Biochemist: The target is a DUF2147 domain-containing protein from an unclassified Devosia.

Target sequence: MNRFARYALGAGLALAAATAAFASPVGTWEIEMRDSRYEATMCGDGTQLCVRLIWLGNGAEQQPENIPYLNQLIINEATQTRPGEWKGQLNLYGHKAAGTITQVNENQITLQGCVLAVFCKSYEMYRYNG

Starting minibinder: HHYFNSESNVSFLKFLRVMFKVAEGVKKGESISDKEALRRFFKRNGVNDEEFFSEIEKLSDEELLGFIAQGPFEDNKEADEYLRLFEALQ

Here is the predicted structure of the unmutated complex.
Amino acid sequence: MNRFARYALGAGLALAAATAAFASPVGTWEIEMRDSRYEATMCGDGTQLCVRLIWLGNGAEQQPENIPYLNQLIINEATQTRPGEWKGQLNLYGHKAAGTITQVNENQITLQGCVLAVFCKSYEMYRYNG
Amino acid sequence: HHYFNSESNVSFLKFLRVMFKVAEGVKKGESISDKEALRRFFKRNGVNDEEFFSEIEKLSDEELLGFIAQGPFEDNKEADEYLRLFEALQ
């Protein structure tokens, strides 16, 4: 019995408001094998996404090839292709790979990198709070 | 049977390094095509596992791309060994 319209509307509105409107890619992210962390920011025209490598760990810091990219943008101005999805280029090791960033929820992003269009692997990234 | 491990534990940065070495090999005058180019690349870079190559021939194109997309190696240790071997061959 819906004699309290605010209760019925509130329950439905709460579920809708919790699902999509507040997910943001901005912030600090740790990749699933915990050897690197990234800072994502909006950039360019305000809808594009920039990703900076900000930390190396779990052995990645011991690889000299990684050090030049610390604190550098590895994705510059990725273009939003639809809500929750950006595409751009991953710039690492003197090469470029196709990068796709998909927001799964407020605390989880999927990063897919593709080399030569056919060599793709996806990695989960989790929001890092320190 | 030996396949590419679909649960590869190759980290993101190591995956890119390995796959960029694959791309360099392809650019040296070979266009990538399906199974043959990849098989030649692995043989050229010191992978000599007859069972592995036999299983590659059985894979559909989608399965092969899926294994490559998951990474060609079980973990970072294997990826490091491959990278070191590949650099020694160049």

Structural biologist: All structures and binding outcomes here are computed, not measured.

Biochemist: The first mutant has L13F and F15W in binder helix 1. L13 grazes the target around L56 and Y93, while F15 rests against target C120, K121 and Y123. Does it attach better?

Structural biologist: Yes, it is predicted to attach far better, and both edits stay. In a shifted pose, F13 presses against target residues including L56, N66 and Y93, while W15 adds target G113, V115 and F119. Larger rings probably bury more surface, though neither edit can be credited alone.

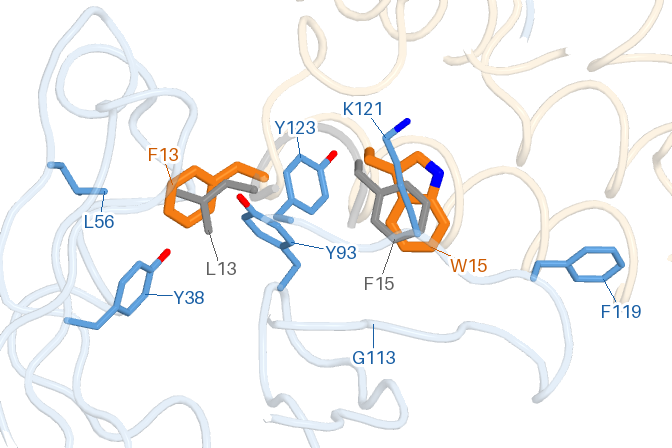
L13F and F15W, old side chains gray and new orange, with target residues including L56, Y93 and F119 in blue. Only one of the repeated predictions is pictured each time, with dashes for its possible hydrogen bonds; only those that persist from model to model count as bonds in the text.

Biochemist: E30Q and D34L replace helix 2 residues without steady target contacts. Is this a poorer binder than the best design so far?

Structural biologist: No, it is predicted to be better, so both carry forward. Neither new residue engages the target, but the pose shifts and binder K14 gains a salt bridge to target E65. The benefit seems indirect.

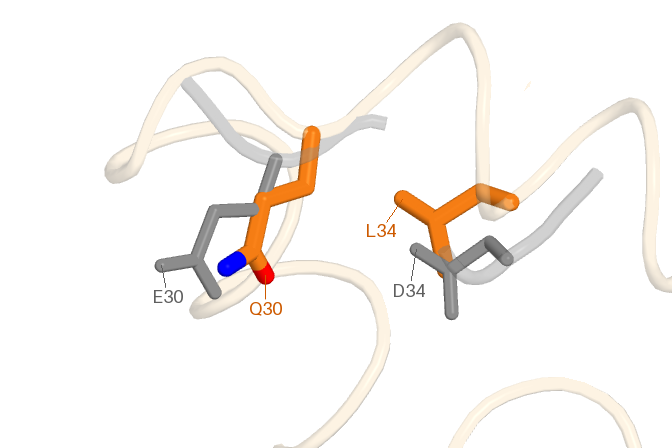
E30Q and D34L, with no target residue close enough to draw.

Biochemist: F13L removes a ring touching target Y38, L53, L56, N66 and L92; E87R changes a helix 5 residue with no lasting contact. Does this mutant at least match the best design so far?

Structural biologist: No, predicted binding falls far short. No reliable pose emerges, so contacts cannot show which edit is responsible.

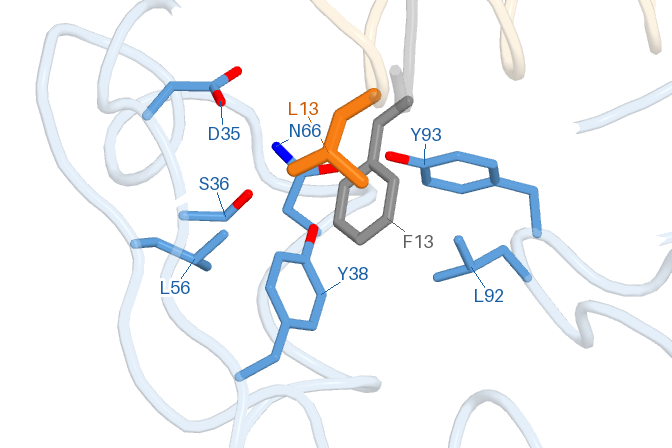
F13L, with target residues including Y38, L56 and L92.

Biochemist: Consider F41M, off the interface in helix 2, and L65F, where helix 4 meets target F119. Do they raise, lower or preserve binding?

Structural biologist: They lower predicted binding. F65 reaches target L116 as well as F119, but its bulk, or the loss of F41, may disturb the binder's own packing.

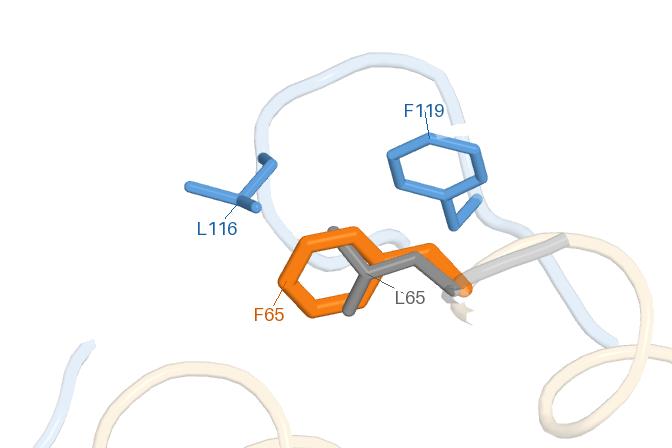
L65F, with target L116 and F119.

Biochemist: Binder Y3, in a loop, has no steady target partner; M19, in helix 1, lies against target V115 and F119. Do Y3M and M19D improve recognition?

Structural biologist: No, modelled recognition worsens greatly, leaving no dependable pose. A charge against that hydrophobic patch is the likely cause, although M19D is not isolated.

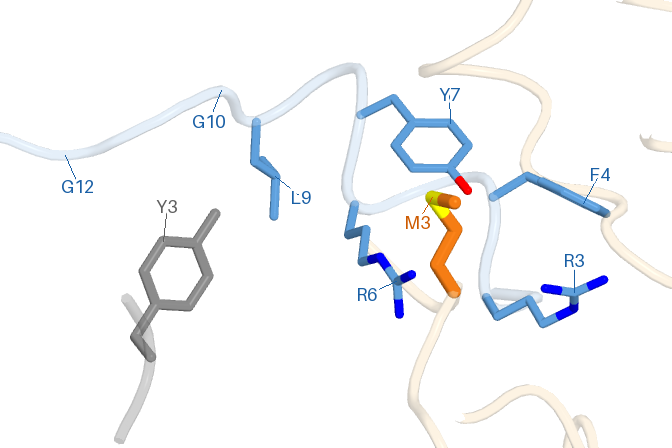
Y3M, laid onto the earlier design's pose, with target residues including F4, R6 and Y7.

Biochemist: F73Q and E74Q alter loop residues without stable target contacts. Does the binder attach better?

Structural biologist: No, it is predicted to attach far less well. The glutamines make no steady contact either, but the pose moves and binder K14 loses its bridge to target E65. Perhaps this loop supports the fold.

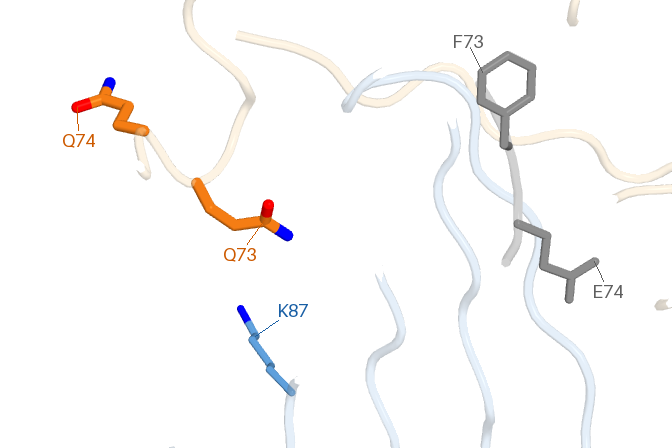
F73Q and E74Q, with target K87 and the old binder laid onto the new pose.

Biochemist: Binder F12, in helix 1, nestles among target I31, L90, L111 and Y123. Is the F12Q mutant a poorer binder?

Structural biologist: Yes, a poorer one by prediction. Glutamine hydrogen-bonds to target Y38 but loses L90 and L111, suggesting that a polar bond cannot replace this hydrophobic packing.

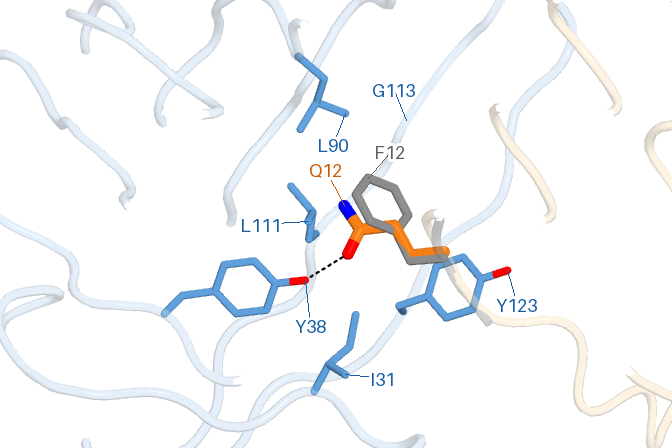
F12Q, with target residues including Y38, L90 and L111.

Biochemist: F12E puts an acid in that same pocket. I need binding at least equal to the best design so far. Does it clear that bar?

Structural biologist: No, it is predicted to fall far short, with no trustworthy pose. Burying a charge probably costs more than burying neutral glutamine.

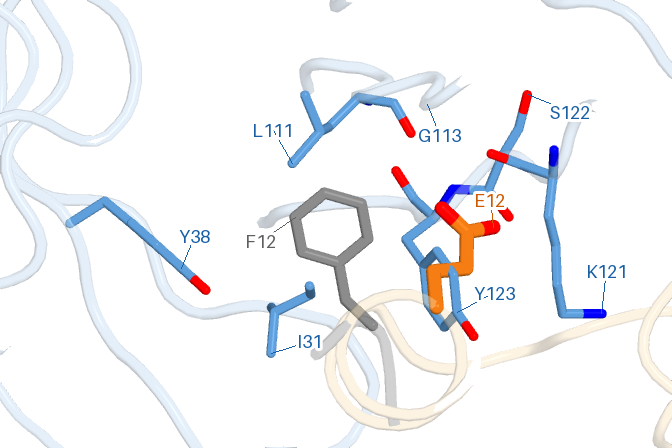
F12E, laid onto the earlier design's pose, with target residues including I31, L111 and Y123.

Biochemist: Take E7D, at a loop position without steady target contact. Does binding rise, fall or hold?

Structural biologist: Computed binding roughly holds. The shorter acid also finds no partner, and the edit is not kept.

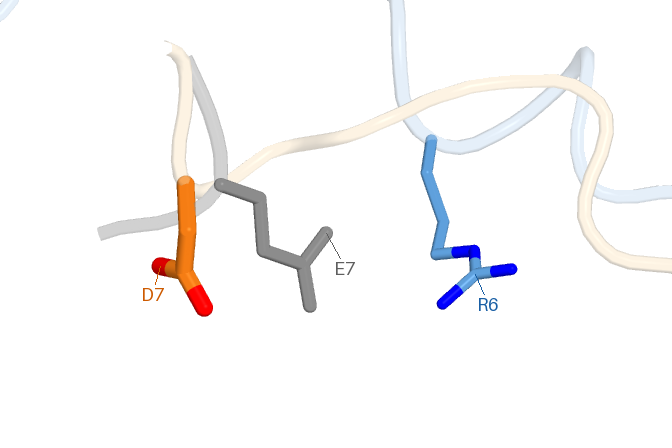
E7D, with target R6.

Biochemist: Does E7F, at that same unengaged position, improve recognition?

Structural biologist: No, predicted recognition is essentially unaffected, so E7 stays. Even a ring finds no lasting contact, suggesting a tolerant position.

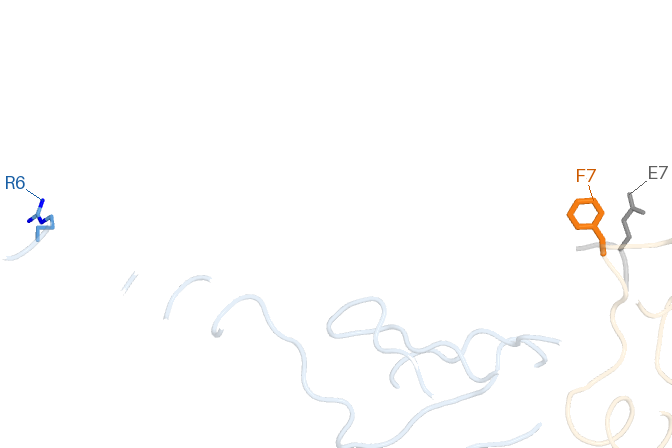
E7F, with target R6.

Biochemist: Now F13L comes alone, removing the ring beside target Y38, L53, L56, N66 and L92. Does the binder attach better?

Structural biologist: Yes, it is predicted to, and the edit stays. L13 touches target L92 and makes a backbone hydrogen bond to Y93. Binder F12 gains target Y38 and L92, and binder S11 regains its hydrogen bond to target D35, so leucine may let its neighbors settle. In hindsight, this points to F15W for the first gain and implicates E87R in that pair's loss.

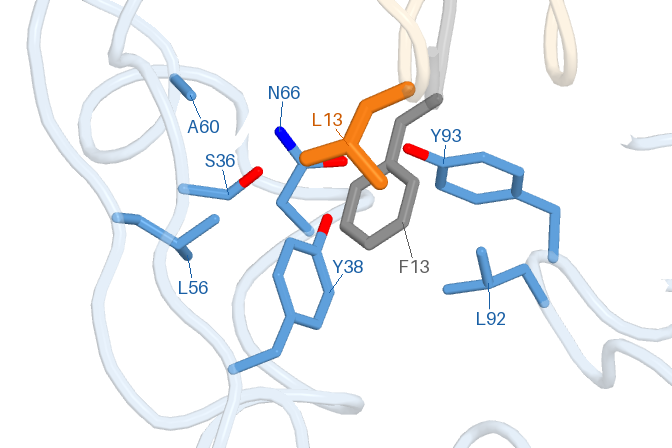
F13L, with target residues including Y38, L92 and Y93.

Biochemist: D80E lengthens a helix 5 residue with no persistent target contact. Is this mutant a poorer binder?

Structural biologist: No, it is predicted to be equivalent, and is not kept. E80 only skims target Q63, probably too lightly to matter.

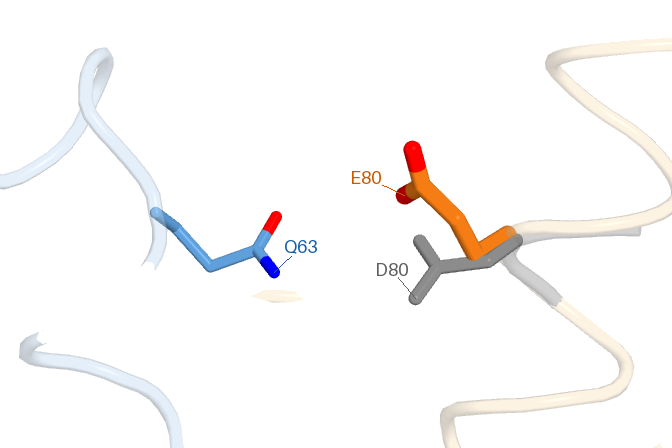
D80E, with target Q63.

Biochemist: In binder helix 4, E62 leans on target F119 and G66 brushes it. With E62V and G66A, does the mutant measure up to the best design so far?

Structural biologist: Yes, it about matches it in predicted binding, without replacing it. Both new residues meet target F119, apparently adding little.

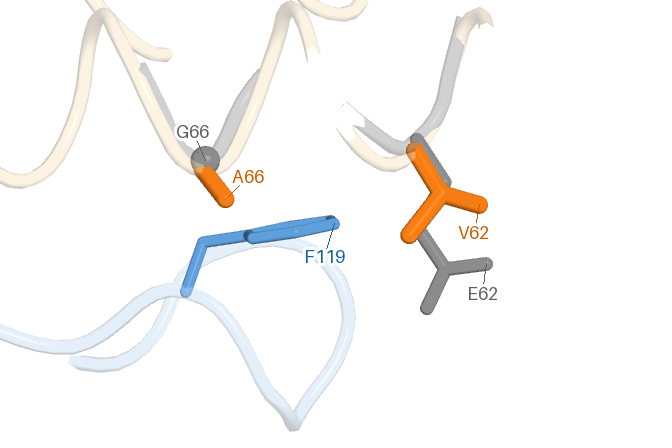
E62V and G66A, with target F119.

Biochemist: Consider F12H with A69V. Binder F12 fills its hydrophobic pocket, while A69, in helix 4, grazes target F119 and K121. What happens to binding?

Structural biologist: Predicted binding drops sharply. H12 hydrogen-bonds to target Y38 but loses L90, L92 and L111, while V69 meets target F119. The resemblance to F12Q suggests lost pocket packing, though A69V may contribute.

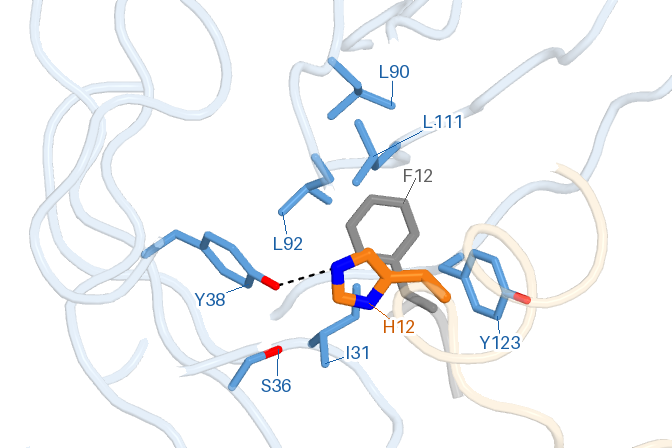
F12H, with target residues including Y38, L90, L92 and L111.

Biochemist: N9D changes a loop residue lightly touching target M33, and F12Y adds a hydroxyl to the pocket ring. Does recognition improve?

Structural biologist: No, modelled recognition is far worse. D9 still skims target M33, while Y12 loses target Y38 and L92. The hydroxyl may fit poorly, but the added charge could also matter.

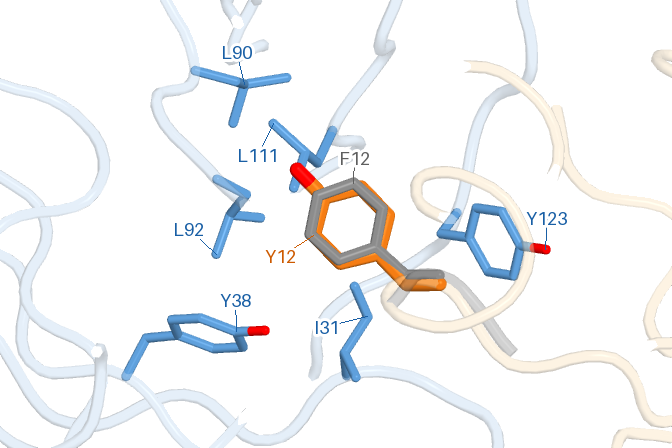
F12Y, with target residues including Y38, L92 and Y123.

Biochemist: After Y3H, at a loop position with no regular target partner, does the binder attach better?

Structural biologist: No, about as before by prediction, so Y3 remains. H3 stays unengaged, and binder N9 and S11 settle against target M33 without evident benefit.

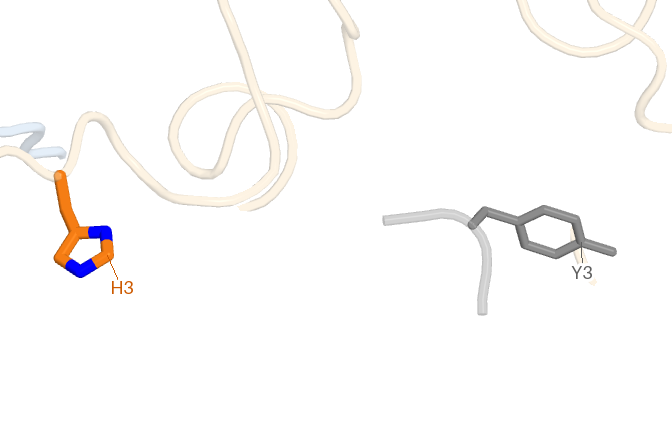
Y3H, with the old binder laid onto the new pose and no target residue near enough to draw.

Biochemist: Binder S11, just before helix 1, hydrogen-bonds to target D35; binder K14 now only brushes target Q63 and E65. Do S11D and K14R make a poorer binder?

Structural biologist: Yes, it is predicted to be poorer. R14 rests on target Q63, while D11 keeps the backbone bond to target Y123 but trades the D35 hydrogen bond for neighboring negative charges. Repulsion is plausible, though the edits are not separated.

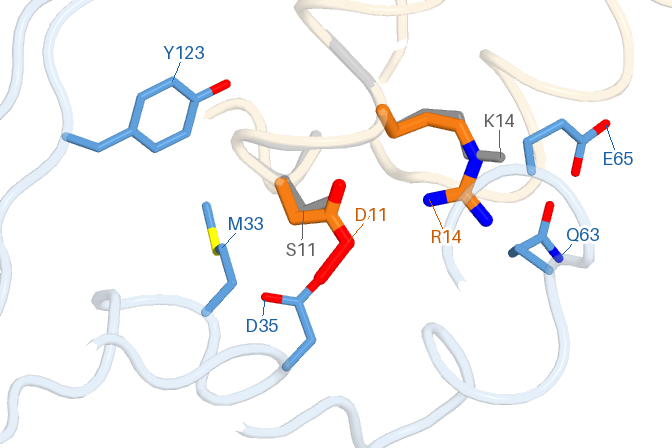
S11D and K14R, with target M33, D35, Q63, E65 and Y123.

Biochemist: A23F enlarges a helix 1 contact with target L116, and A69T alters the light touch on target F119 and K121. Is this at least as good as the best design so far?

Structural biologist: No, predicted binding falls short. F23 keeps target L116 and T69 meets target F119, but binder F12 loses target L92 and binder W15 loses target V115. Extra bulk at either site may unseat helix 1.

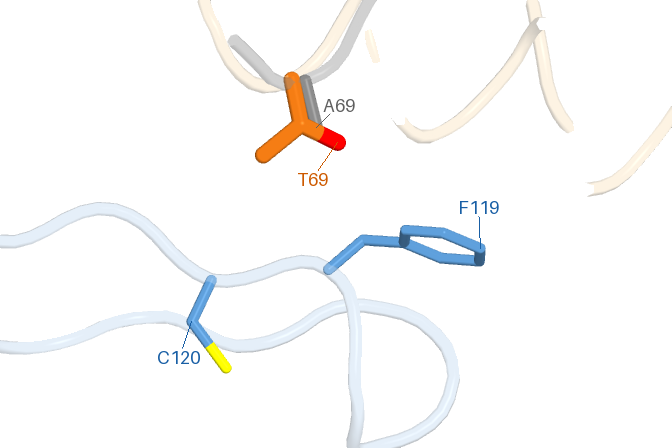
A69T, with target F119 and C120.

Biochemist: E62D shortens the helix 4 acid lying against target F119. Does it raise, lower or preserve binding?

Structural biologist: It preserves computed binding and is not adopted. D62 still reaches target F119, so length seems unimportant here.

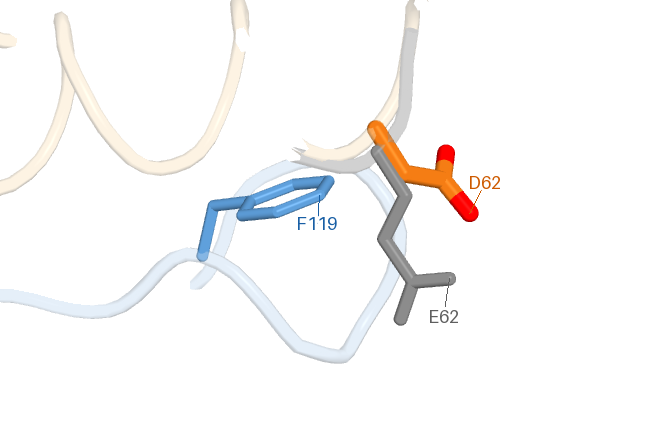
E62D, with target F119.

Biochemist: Which design is best overall?

Structural biologist: The one carrying F15W, E30Q and D34L, with position 13 back to leucine. It is predicted to bind far better than the start.

Final sequence: HHYFNSESNVSFLKWLRVMFKVAEGVKKGQSISLKEALRRFFKRNGVNDEEFFSEIEKLSDEELLGFIAQGPFEDNKEADEYLRLFEALQ

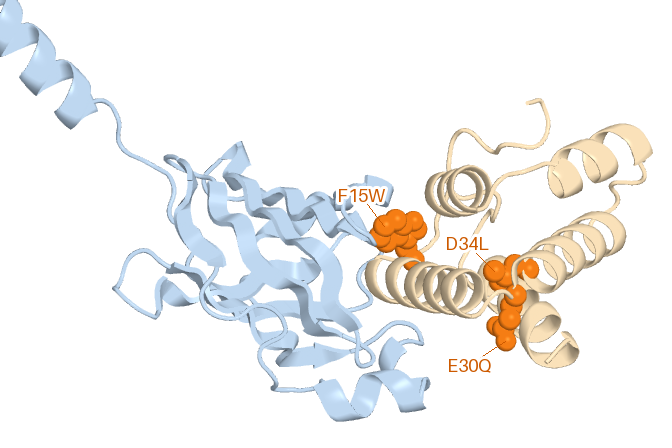
The whole final complex, target pale blue and binder pale orange, with side chains changed by F15W, E30Q and D34L as orange spheres.

Biochemist: What does this target want from a binder?

Structural biologist: The predictions favor a hydrophobic face on helix 1. Binder F12 fills the target pocket of I31, Y38, L90, L92, L111 and Y123, with leucine preferred over phenylalanine next door at 13. Binder W15 and M19 cover target V115 and F119, binder F20 lies against target Y93 and H95, and the binder's small A23 meets target L116.

Around that face, binder V10 and S11 make backbone hydrogen bonds to target Y123, S11 also bonds to target D35, and binder R17 forms a salt bridge with target E65. Binder E62 and L65 add contact with target F119, and position 62 tolerates change.

The predictions argue against polar or charged replacements at binder position 12. Less certainly, because those edits come in pairs, they disfavor acids at 11 and 19, extra bulk at 23, 65 or 69, arginine at 87, and glutamines at 73 and 74.